Target, a MafI family immunity protein from Bifidobacteriaceae: MDIMKLCYEMAEKLRPYGEPYMSEFSKDFVNSAIRAGEPSVAIDAYLVEAWLHKSAPKELLIEAYNLLEPYECGDIHDDIADDLGVPRKVHSPDE

Starting antibody Fv: VH: QVQLVQSGAEVKKPGSSVKVSCKASGGYIYMYAISWVRQAPGQGLEYLGYIHIFNGEPRYNQKFKGRVTITADKSTSTAYMELSSLRSEDTAVYYCARTFFYEKIFSPFEYWGQGTMVTVSS VL: DVVMTQSPLSLPVTLGQPASISCRSSQSLVDSDGVSQLYWFQQRPGQSPRRLIYKASRRASGVPDRFSGSGSGTDFTLKISRVEAEDVGVYYCMQAFDDPYTFGQGTKLEIK

Computed backbone of the complex, before any changes:
Amino acid sequence: MDIMKLCYEMAEKLRPYGEPYMSEFSKDFVNSAIRAGEPSVAIDAYLVEAWLHKSAPKELLIEAYNLLEPYECGDIHDDIADDLGVPRKVHSPDE
Amino acid sequence: QVQLVQSGAEVKKPGSSVKVSCKASGGYIYMYAISWVRQAPGQGLEYLGYIHIFNGEPRYNQKFKGRVTITADKSTSTAYMELSSLRSEDTAVYYCARTFFYEKIFSPFEYWGQGTMVTVSS
Amino acid sequence: DVVMTQSPLSLPVTLGQPASISCRSSQSLVDSDGVSQLYWFQQRPGQSPRRLIYKASRRASGVPDRFSGSGSGTDFTLKISRVEAEDVGVYYCMQAFDDPYTFGQGTKLEIK
């Protein structure tokens, strides 16, 4: 299973649920990131937008969240995980 | 792994300027700002301002506006804080901190750099 | 500027006992979504600050569950249910409701 292929597929699946709420600046940046081979940038942005606007099914949001790496996560992603009822990804740097 | 690595300690004379760098790695800089906070020896924390690395627009604590300049180089994921007209009371450890900043969503000081000691003395 | 006032400023605690730190703001920190923009940080000796609590009551990633935050509006509390040796340090509250963001004076937690 090619994780990169999964990420491109998830980005496109999420697009209709996230992209309509984004600024033109954010849309342009995200689309550029996809073209540059960084689909997880799009997954992240669309997930946050879709969660904020309650536009997507819970199961799709869970699937998207599970594709993010811990280093891609912060407070907003922890809030998303709590709301979705899934375990948070631990992302604290060990000091 | 998210890391913020700052430039080394500086010893400066009154009236001069200092420029501290903060290189961010891990995560995507598009969603984050770099904030600056200082701590004088034995004292509390004081906020200086921030810059969103990708869009390049700084915001300053008005107390320091005119003396502090915050800039970013998005190609290297590095933020800079320059403080001019230094005085002995500017002696402090200067920290950078990563702040989540996406659209209208703001979550401050999620991760911190190691700190940069700036000593101002004659 | 919003003034943040912590008490106590010095907090000696016996290992294994609870600790409680108060933080009071000069104005309400509740935003338009009903969320208190109050944050807690820990600074161990010789280290950078580390965020413990965001939005008054939510633990940051990797923070042990013995730490809890509570309160809303102007009065906030950080509690440690059972103090451990590694908890020695200075604790700061901070508001991010109004610019500039401001910190409390700090509470130095020591093991007696």

The site is largely helical. Heavy-chain loops cover hydrophobic target residues such as F25, F29, V48, L52 and I76, while basic light-chain residues meet the target's D75, D79 and D82. Both chains also reach its C-terminal loop around H91.

Binder residues are marked heavy or light, and unmarked ones belong to the target. Numbering runs sequentially along each chain. All structures are computed, and every verdict on binding comes from a prediction rather than a measurement.

## Mutant 1

What happens when heavy S107N is paired with light A60W? Heavy S107, in CDR-H3, rests against D75 and hydrogen bonds to it, while light A60 has no lasting target contact.

Predicted affinity falls sharply, so the start remains the working design. The mutant cannot be placed reliably on the target. Both edits add bulk, and crowding at either position is a possible cause.

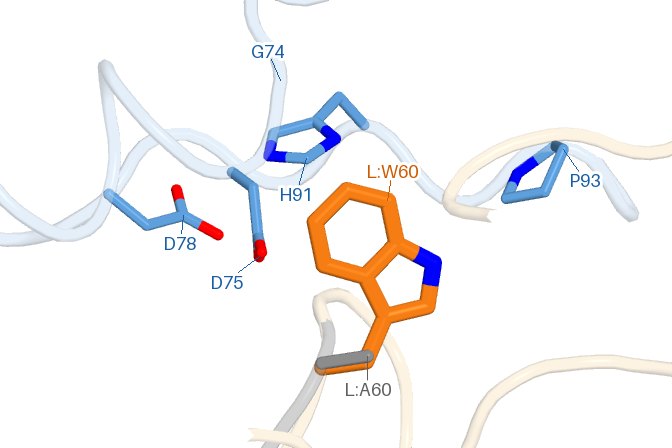
Light A60W near target G74, D75, D78, H91 and P93, with the old side chain gray, the new one orange and target residues blue. In every panel, a dashed line is a polar contact in that particular model; a bond that most other predictions lack is treated as absent in the text.

## Mutant 2

How do heavy M31H and heavy E110K fare? Heavy M31 lies against D44 and A45. Heavy E110 hydrogen bonds to the backbone of D75, close to that residue's negative charge.

The mutant ranks far lower, and its binding geometry is uncertain. Lysine would seem to suit an acidic neighbor, but without dependable contacts neither edit can be singled out.

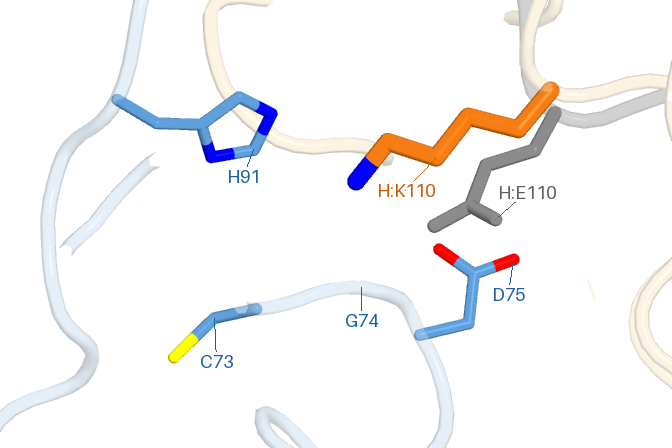
Heavy E110K with target C73, G74, D75 and H91.

## Mutant 3

What is the effect of heavy N55D with heavy Y102V? Heavy N55 only grazes F25, whereas heavy Y102 covers V48 and E49 and hydrogen bonds to E49.

The pair is predicted to diminish binding. The aspartate makes no stable contact, and valine scarcely reaches E49. Losing tyrosine's ring and hydrogen bond probably matters, though extra negative charge near an acidic target could contribute.

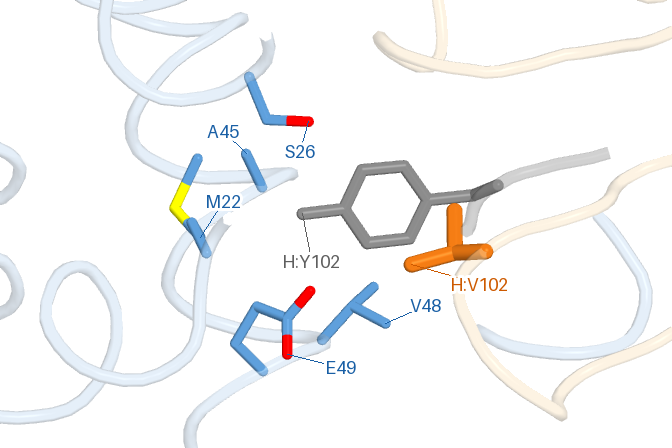
Heavy Y102V among target M22, S26, A45, V48 and E49.

## Mutant 4

Where does heavy F54M plus light R58V rank? Heavy F54, in CDR-H2, sits against F25 and F29. Light R58, in CDR-L2, forms salt bridges with D79 and D82, near the like-charged R88.

It ranks lower than the working design. Methionine keeps both aromatic partners, but valine merely brushes R88, and heavy Y28 trades hydrogen bonds to S40 and E72 for one to D44. The missing salt bridges are a likely cost.

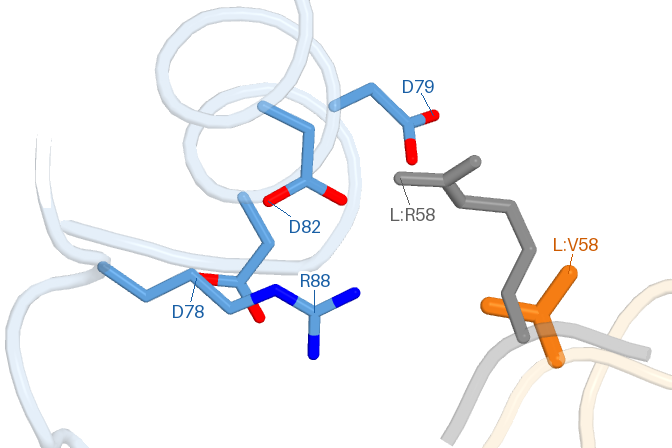
Light R58V with target D78, D79, D82 and R88.

## Mutant 5

What comes of heavy G27R and heavy Y102W? Heavy G27 has marginal contact with Y71, and heavy Y102 engages V48 and E49.

Predicted affinity is about unchanged, and the edits are not kept. Arginine forms a salt bridge with E38. Tryptophan retains the E49 hydrogen bond and spreads across M22, S26, F29, V30 and A45, while heavy F54 leaves F25. The contacts do not explain why this wider coverage brings no gain.

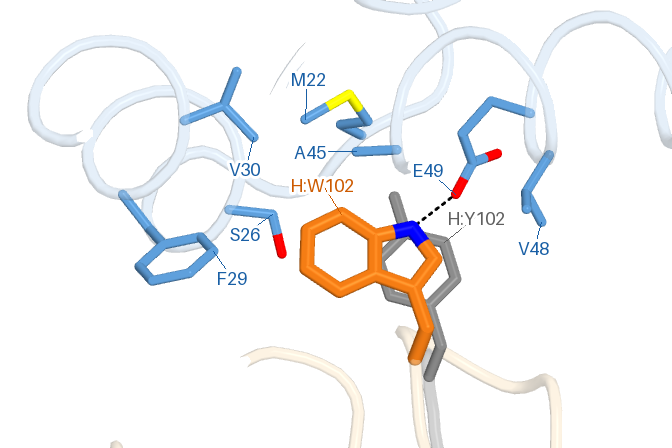
Heavy Y102W among target M22, S26, F29, V30, A45 and E49.

## Mutant 6

How does the design respond to heavy Y30F and heavy R98W? Heavy Y30, in CDR-H1, leans on F29, and heavy R98 has no consistent partner on the target.

Predicted affinity rises, and both edits enter the working design. Phenylalanine contacts S26, F29 and V30, while tryptophan stays off the target and heavy M31 loses A45. Without its hydroxyl, the ring may settle more easily into this largely nonpolar patch, although heavy R98W could act indirectly.

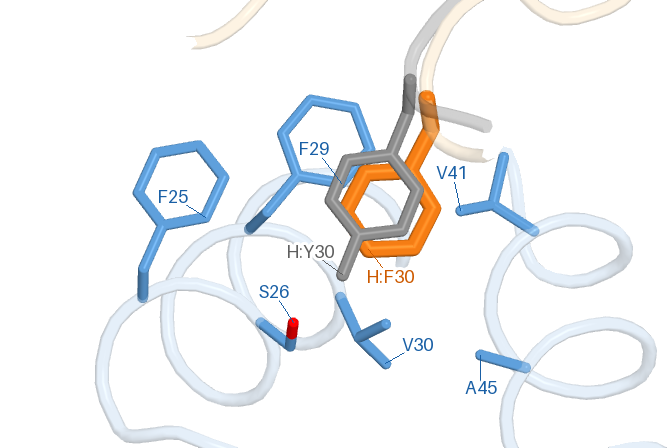
Heavy Y30F beside target F25, S26, F29 and V30.

## Mutant 7

What about heavy Y32M together with heavy E103L? Heavy Y32 skims C73, G74 and H77. Heavy E103 hydrogen bonds to S26 and the S23 backbone, close to the similarly charged E49.

The predicted effect is strongly negative, and no trustworthy complex emerges. Leucine's side chain cannot make glutamate's hydrogen bonds, which is one possible reason. Removing the tyrosine might also unsettle CDR-H1.

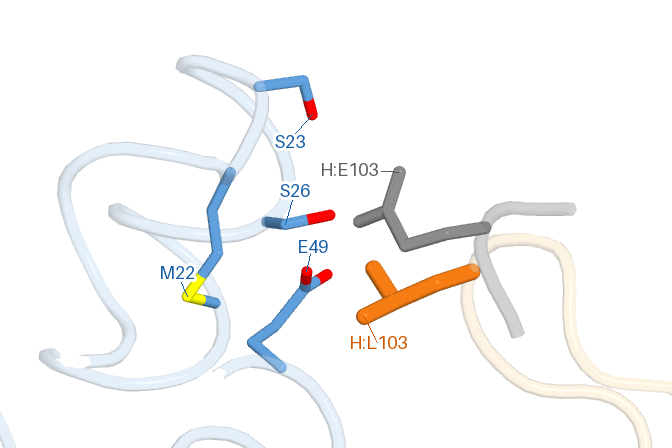
Heavy E103L with target M22, S23, S26 and E49.

## Mutant 8

Do heavy F54Y and heavy E103N change the ranking? Heavy F54 contacts F25 and F29, and heavy E103 bonds to S23 and S26.

They are expected to hurt binding. Tyrosine keeps both ring contacts, but asparagine switches partners, hydrogen bonding to E49 and touching L52. Heavy F30 also loses V30. Relieving the repulsion from E49 may not repay the lost serine bonds, or the added hydroxyl may carry its own cost.

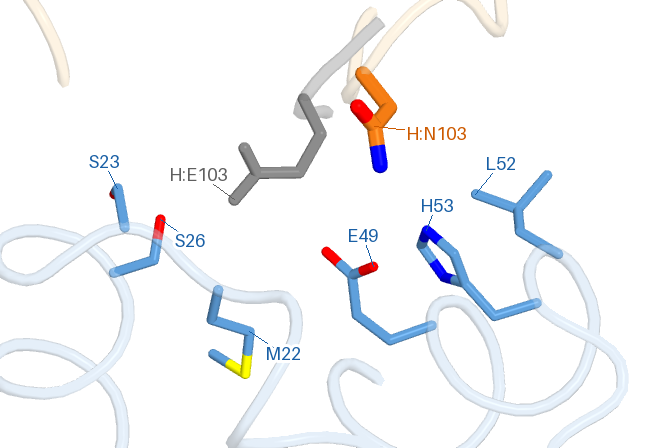
Heavy E103N among target S23, S26, E49 and L52.

## Mutant 9

What follows from heavy Y102F and heavy E110D? Heavy Y102 lies over V48 and E49, while heavy E110 touches D75 and bonds to its backbone.

Predicted affinity falls. Phenylalanine contacts M22, A45 and E49 but has no polar group to offer the acid. The shorter aspartate loses the backbone bond while staying near the charge of D75. Either change could account for the decline.

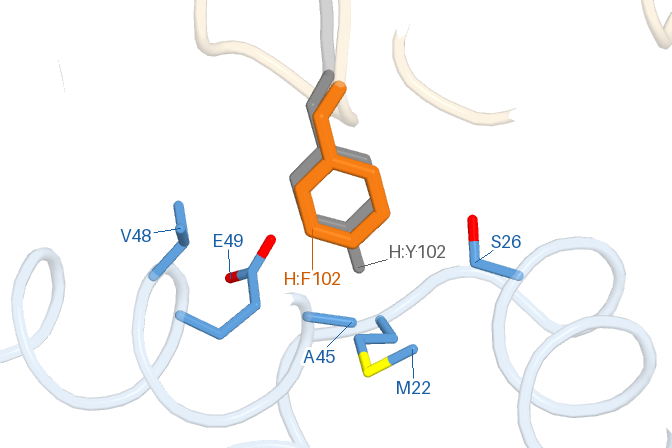
Heavy Y102F with target M22, A45, V48 and E49.

## Mutant 10

How does heavy M31G with heavy E103S compare? In the working design, heavy M31 rests on D44, and heavy E103 reaches S23 and S26.

This mutant ranks much lower. Glycine has no steady contact and serine only brushes L52. Neighboring contacts shift too, with heavy Y28 losing its packing against E72 and heavy F54 leaving F29. Both new residues appear too short for the old partners, and glycine may loosen its loop.

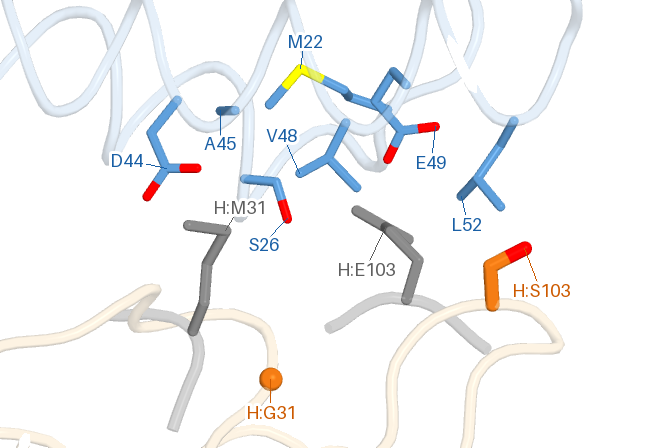
Heavy E103S and heavy M31G with target S26, D44, A45, E49 and L52.

## Mutant 11

What do heavy Y111H and light K55A do? Heavy Y111 hydrogen bonds to the backbone and side chain of H91, and light K55 forms a salt bridge with D79.

They are predicted to diminish binding greatly. Histidine just grazes S92, and alanine has no stable partner. Light R58 gains a bridge to D82, which apparently cannot compensate. The lost charge pair at D79 is a plausible cause, though this mutant cannot separate it from the lost H91 bonds.

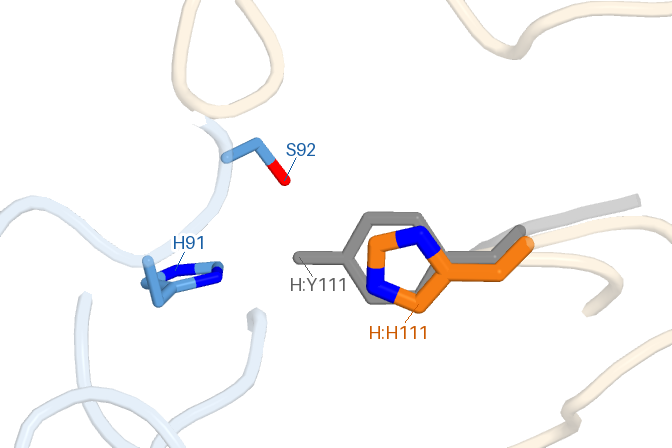
Heavy Y111H beside target H91 and S92.

## Mutant 12

How do two glutamines, heavy F54Q and heavy F100Q, affect the interface? Heavy F54 meets F25 and F29, and heavy F100 sits against I76.

The ranking is about level, and the working design stays as it is. Heavy Q54 retains F29, while heavy Q100 retains I76 and adds a hydrogen bond to its backbone. Heavy M31 moves onto F25 and F29 as heavy F30 loses S26 and V30, so gains and losses may cancel.

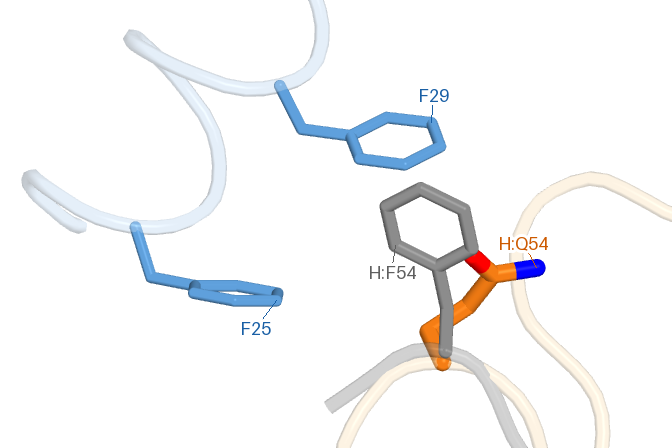
Heavy F54Q with target F25 and F29.

## Mutant 13

What happens with heavy F30Y and heavy N55I? Heavy F30 contacts S26, F29 and V30, and heavy N55 now lies against F25.

The predicted effect is negative. The restored tyrosine hydrogen bonds to S26 but gives up V30, and heavy E103 loses its own S26 bond. Isoleucine fails to hold F25. The hydroxyl may compete for S26, which fits the earlier result at this position, although neither comparison isolates it.

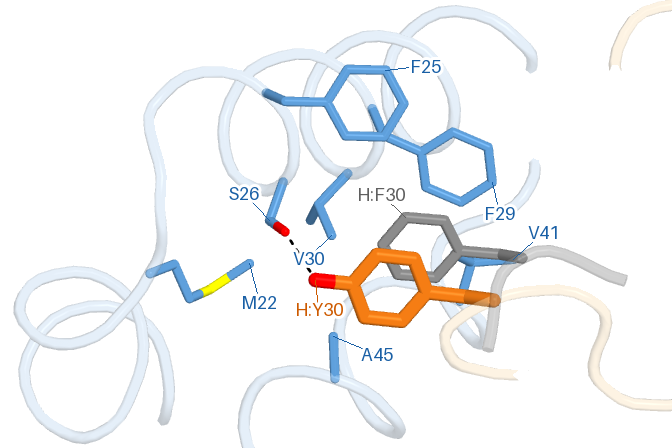
Heavy F30Y among target F25, S26, F29 and V30.

## Mutant 14

Where do heavy I105M and light R58N leave the design? Heavy I105 touches L52, and light R58 lies against D79 in a salt bridge.

Predicted affinity falls steeply. Methionine reaches V48, L52 and I76, yet asparagine hardly contacts D79. As with valine at this light-chain position, losing the positive charge is a likely reason, though methionine's extra contacts need not mean a better fit.

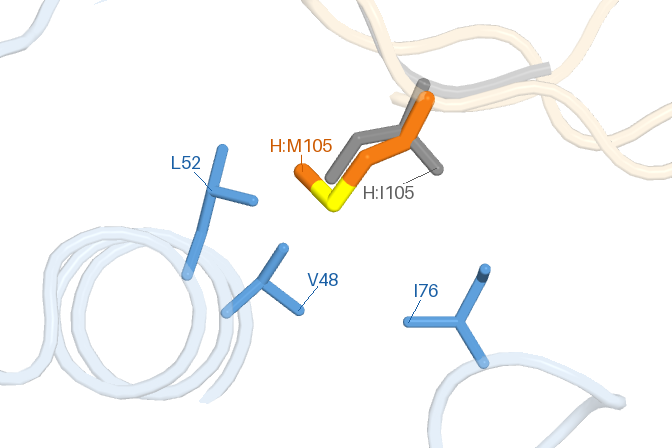
Heavy I105M with target V48, L52 and I76.

## Mutant 15

What results from heavy Y28P and heavy Y111R? Heavy Y28 hydrogen bonds to E38, S40 and E72 and rests on V41 and E72. Heavy Y111 bonds to H91.

The pair is predicted to boost binding, and both edits join the working design. Proline sits against Y71 and E72, while arginine only skims H91 and S92. Both tyrosines' hydrogen bonds disappear, as does that of heavy E110, so the contacts do not readily explain the gain. Proline may stiffen CDR-H1, where heavy M31 regains A45, and arginine may suit the target's net negative charge.

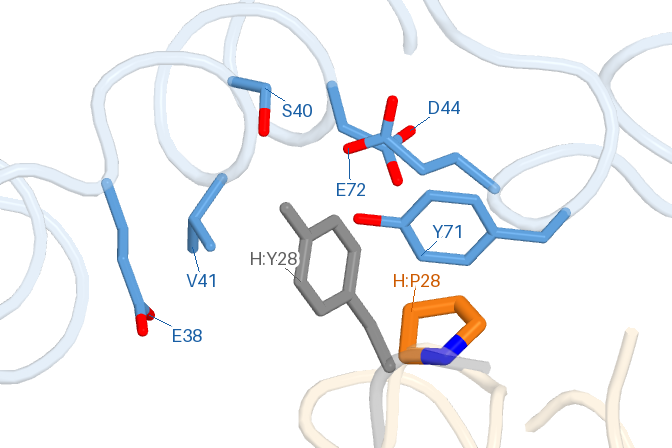
Heavy Y28P among target E38, S40, V41, Y71 and E72.

## The resulting design

Which design ranks highest? Mutant 15 does, far above the start, carrying heavy Y28P, heavy Y30F, heavy R98W and heavy Y111R. Its interface is predicted with moderate confidence.

Its sequence: VH: QVQLVQSGAEVKKPGSSVKVSCKASGGPIFMYAISWVRQAPGQGLEYLGYIHIFNGEPRYNQKFKGRVTITADKSTSTAYMELSSLRSEDTAVYYCAWTFFYEKIFSPFERWGQGTMVTVSS VL: DVVMTQSPLSLPVTLGQPASISCRSSQSLVDSDGVSQLYWFQQRPGQSPRRLIYKASRRASGVPDRFSGSGSGTDFTLKISRVEAEDVGVYYCMQAFDDPYTFGQGTKLEIK

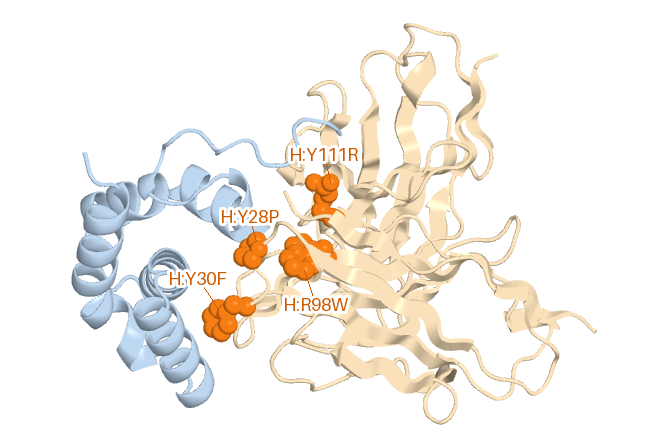
The final complex, with the target pale blue, the binder pale orange and side chains that differ from the start as orange spheres.

What does this target want from a binder? The predictions favor positive charge facing its acidic helix, with light R51 at D75 and both light K55 and light R58 at D79. On the hydrophobic surface they favor a nonpolar ring at heavy 30 against F29 and V30. At heavy 102 they lean toward an aromatic that can donate a hydrogen bond to E49, either tyrosine or tryptophan.

They also favor keeping heavy M31 against D44 and heavy E103 within bonding reach of S26. Heavy 54 and heavy 100 tolerate glutamine together, and proline at heavy 28 with arginine at heavy 111 is preferred to the two tyrosines.

Because edits came in pairs, each single-position preference is an inference. With that limit, the predictions argue against removing the light chain's basic residues near D79, shortening heavy 31, heavy 102 or heavy 103, and enlarging heavy 107 and light 60 together.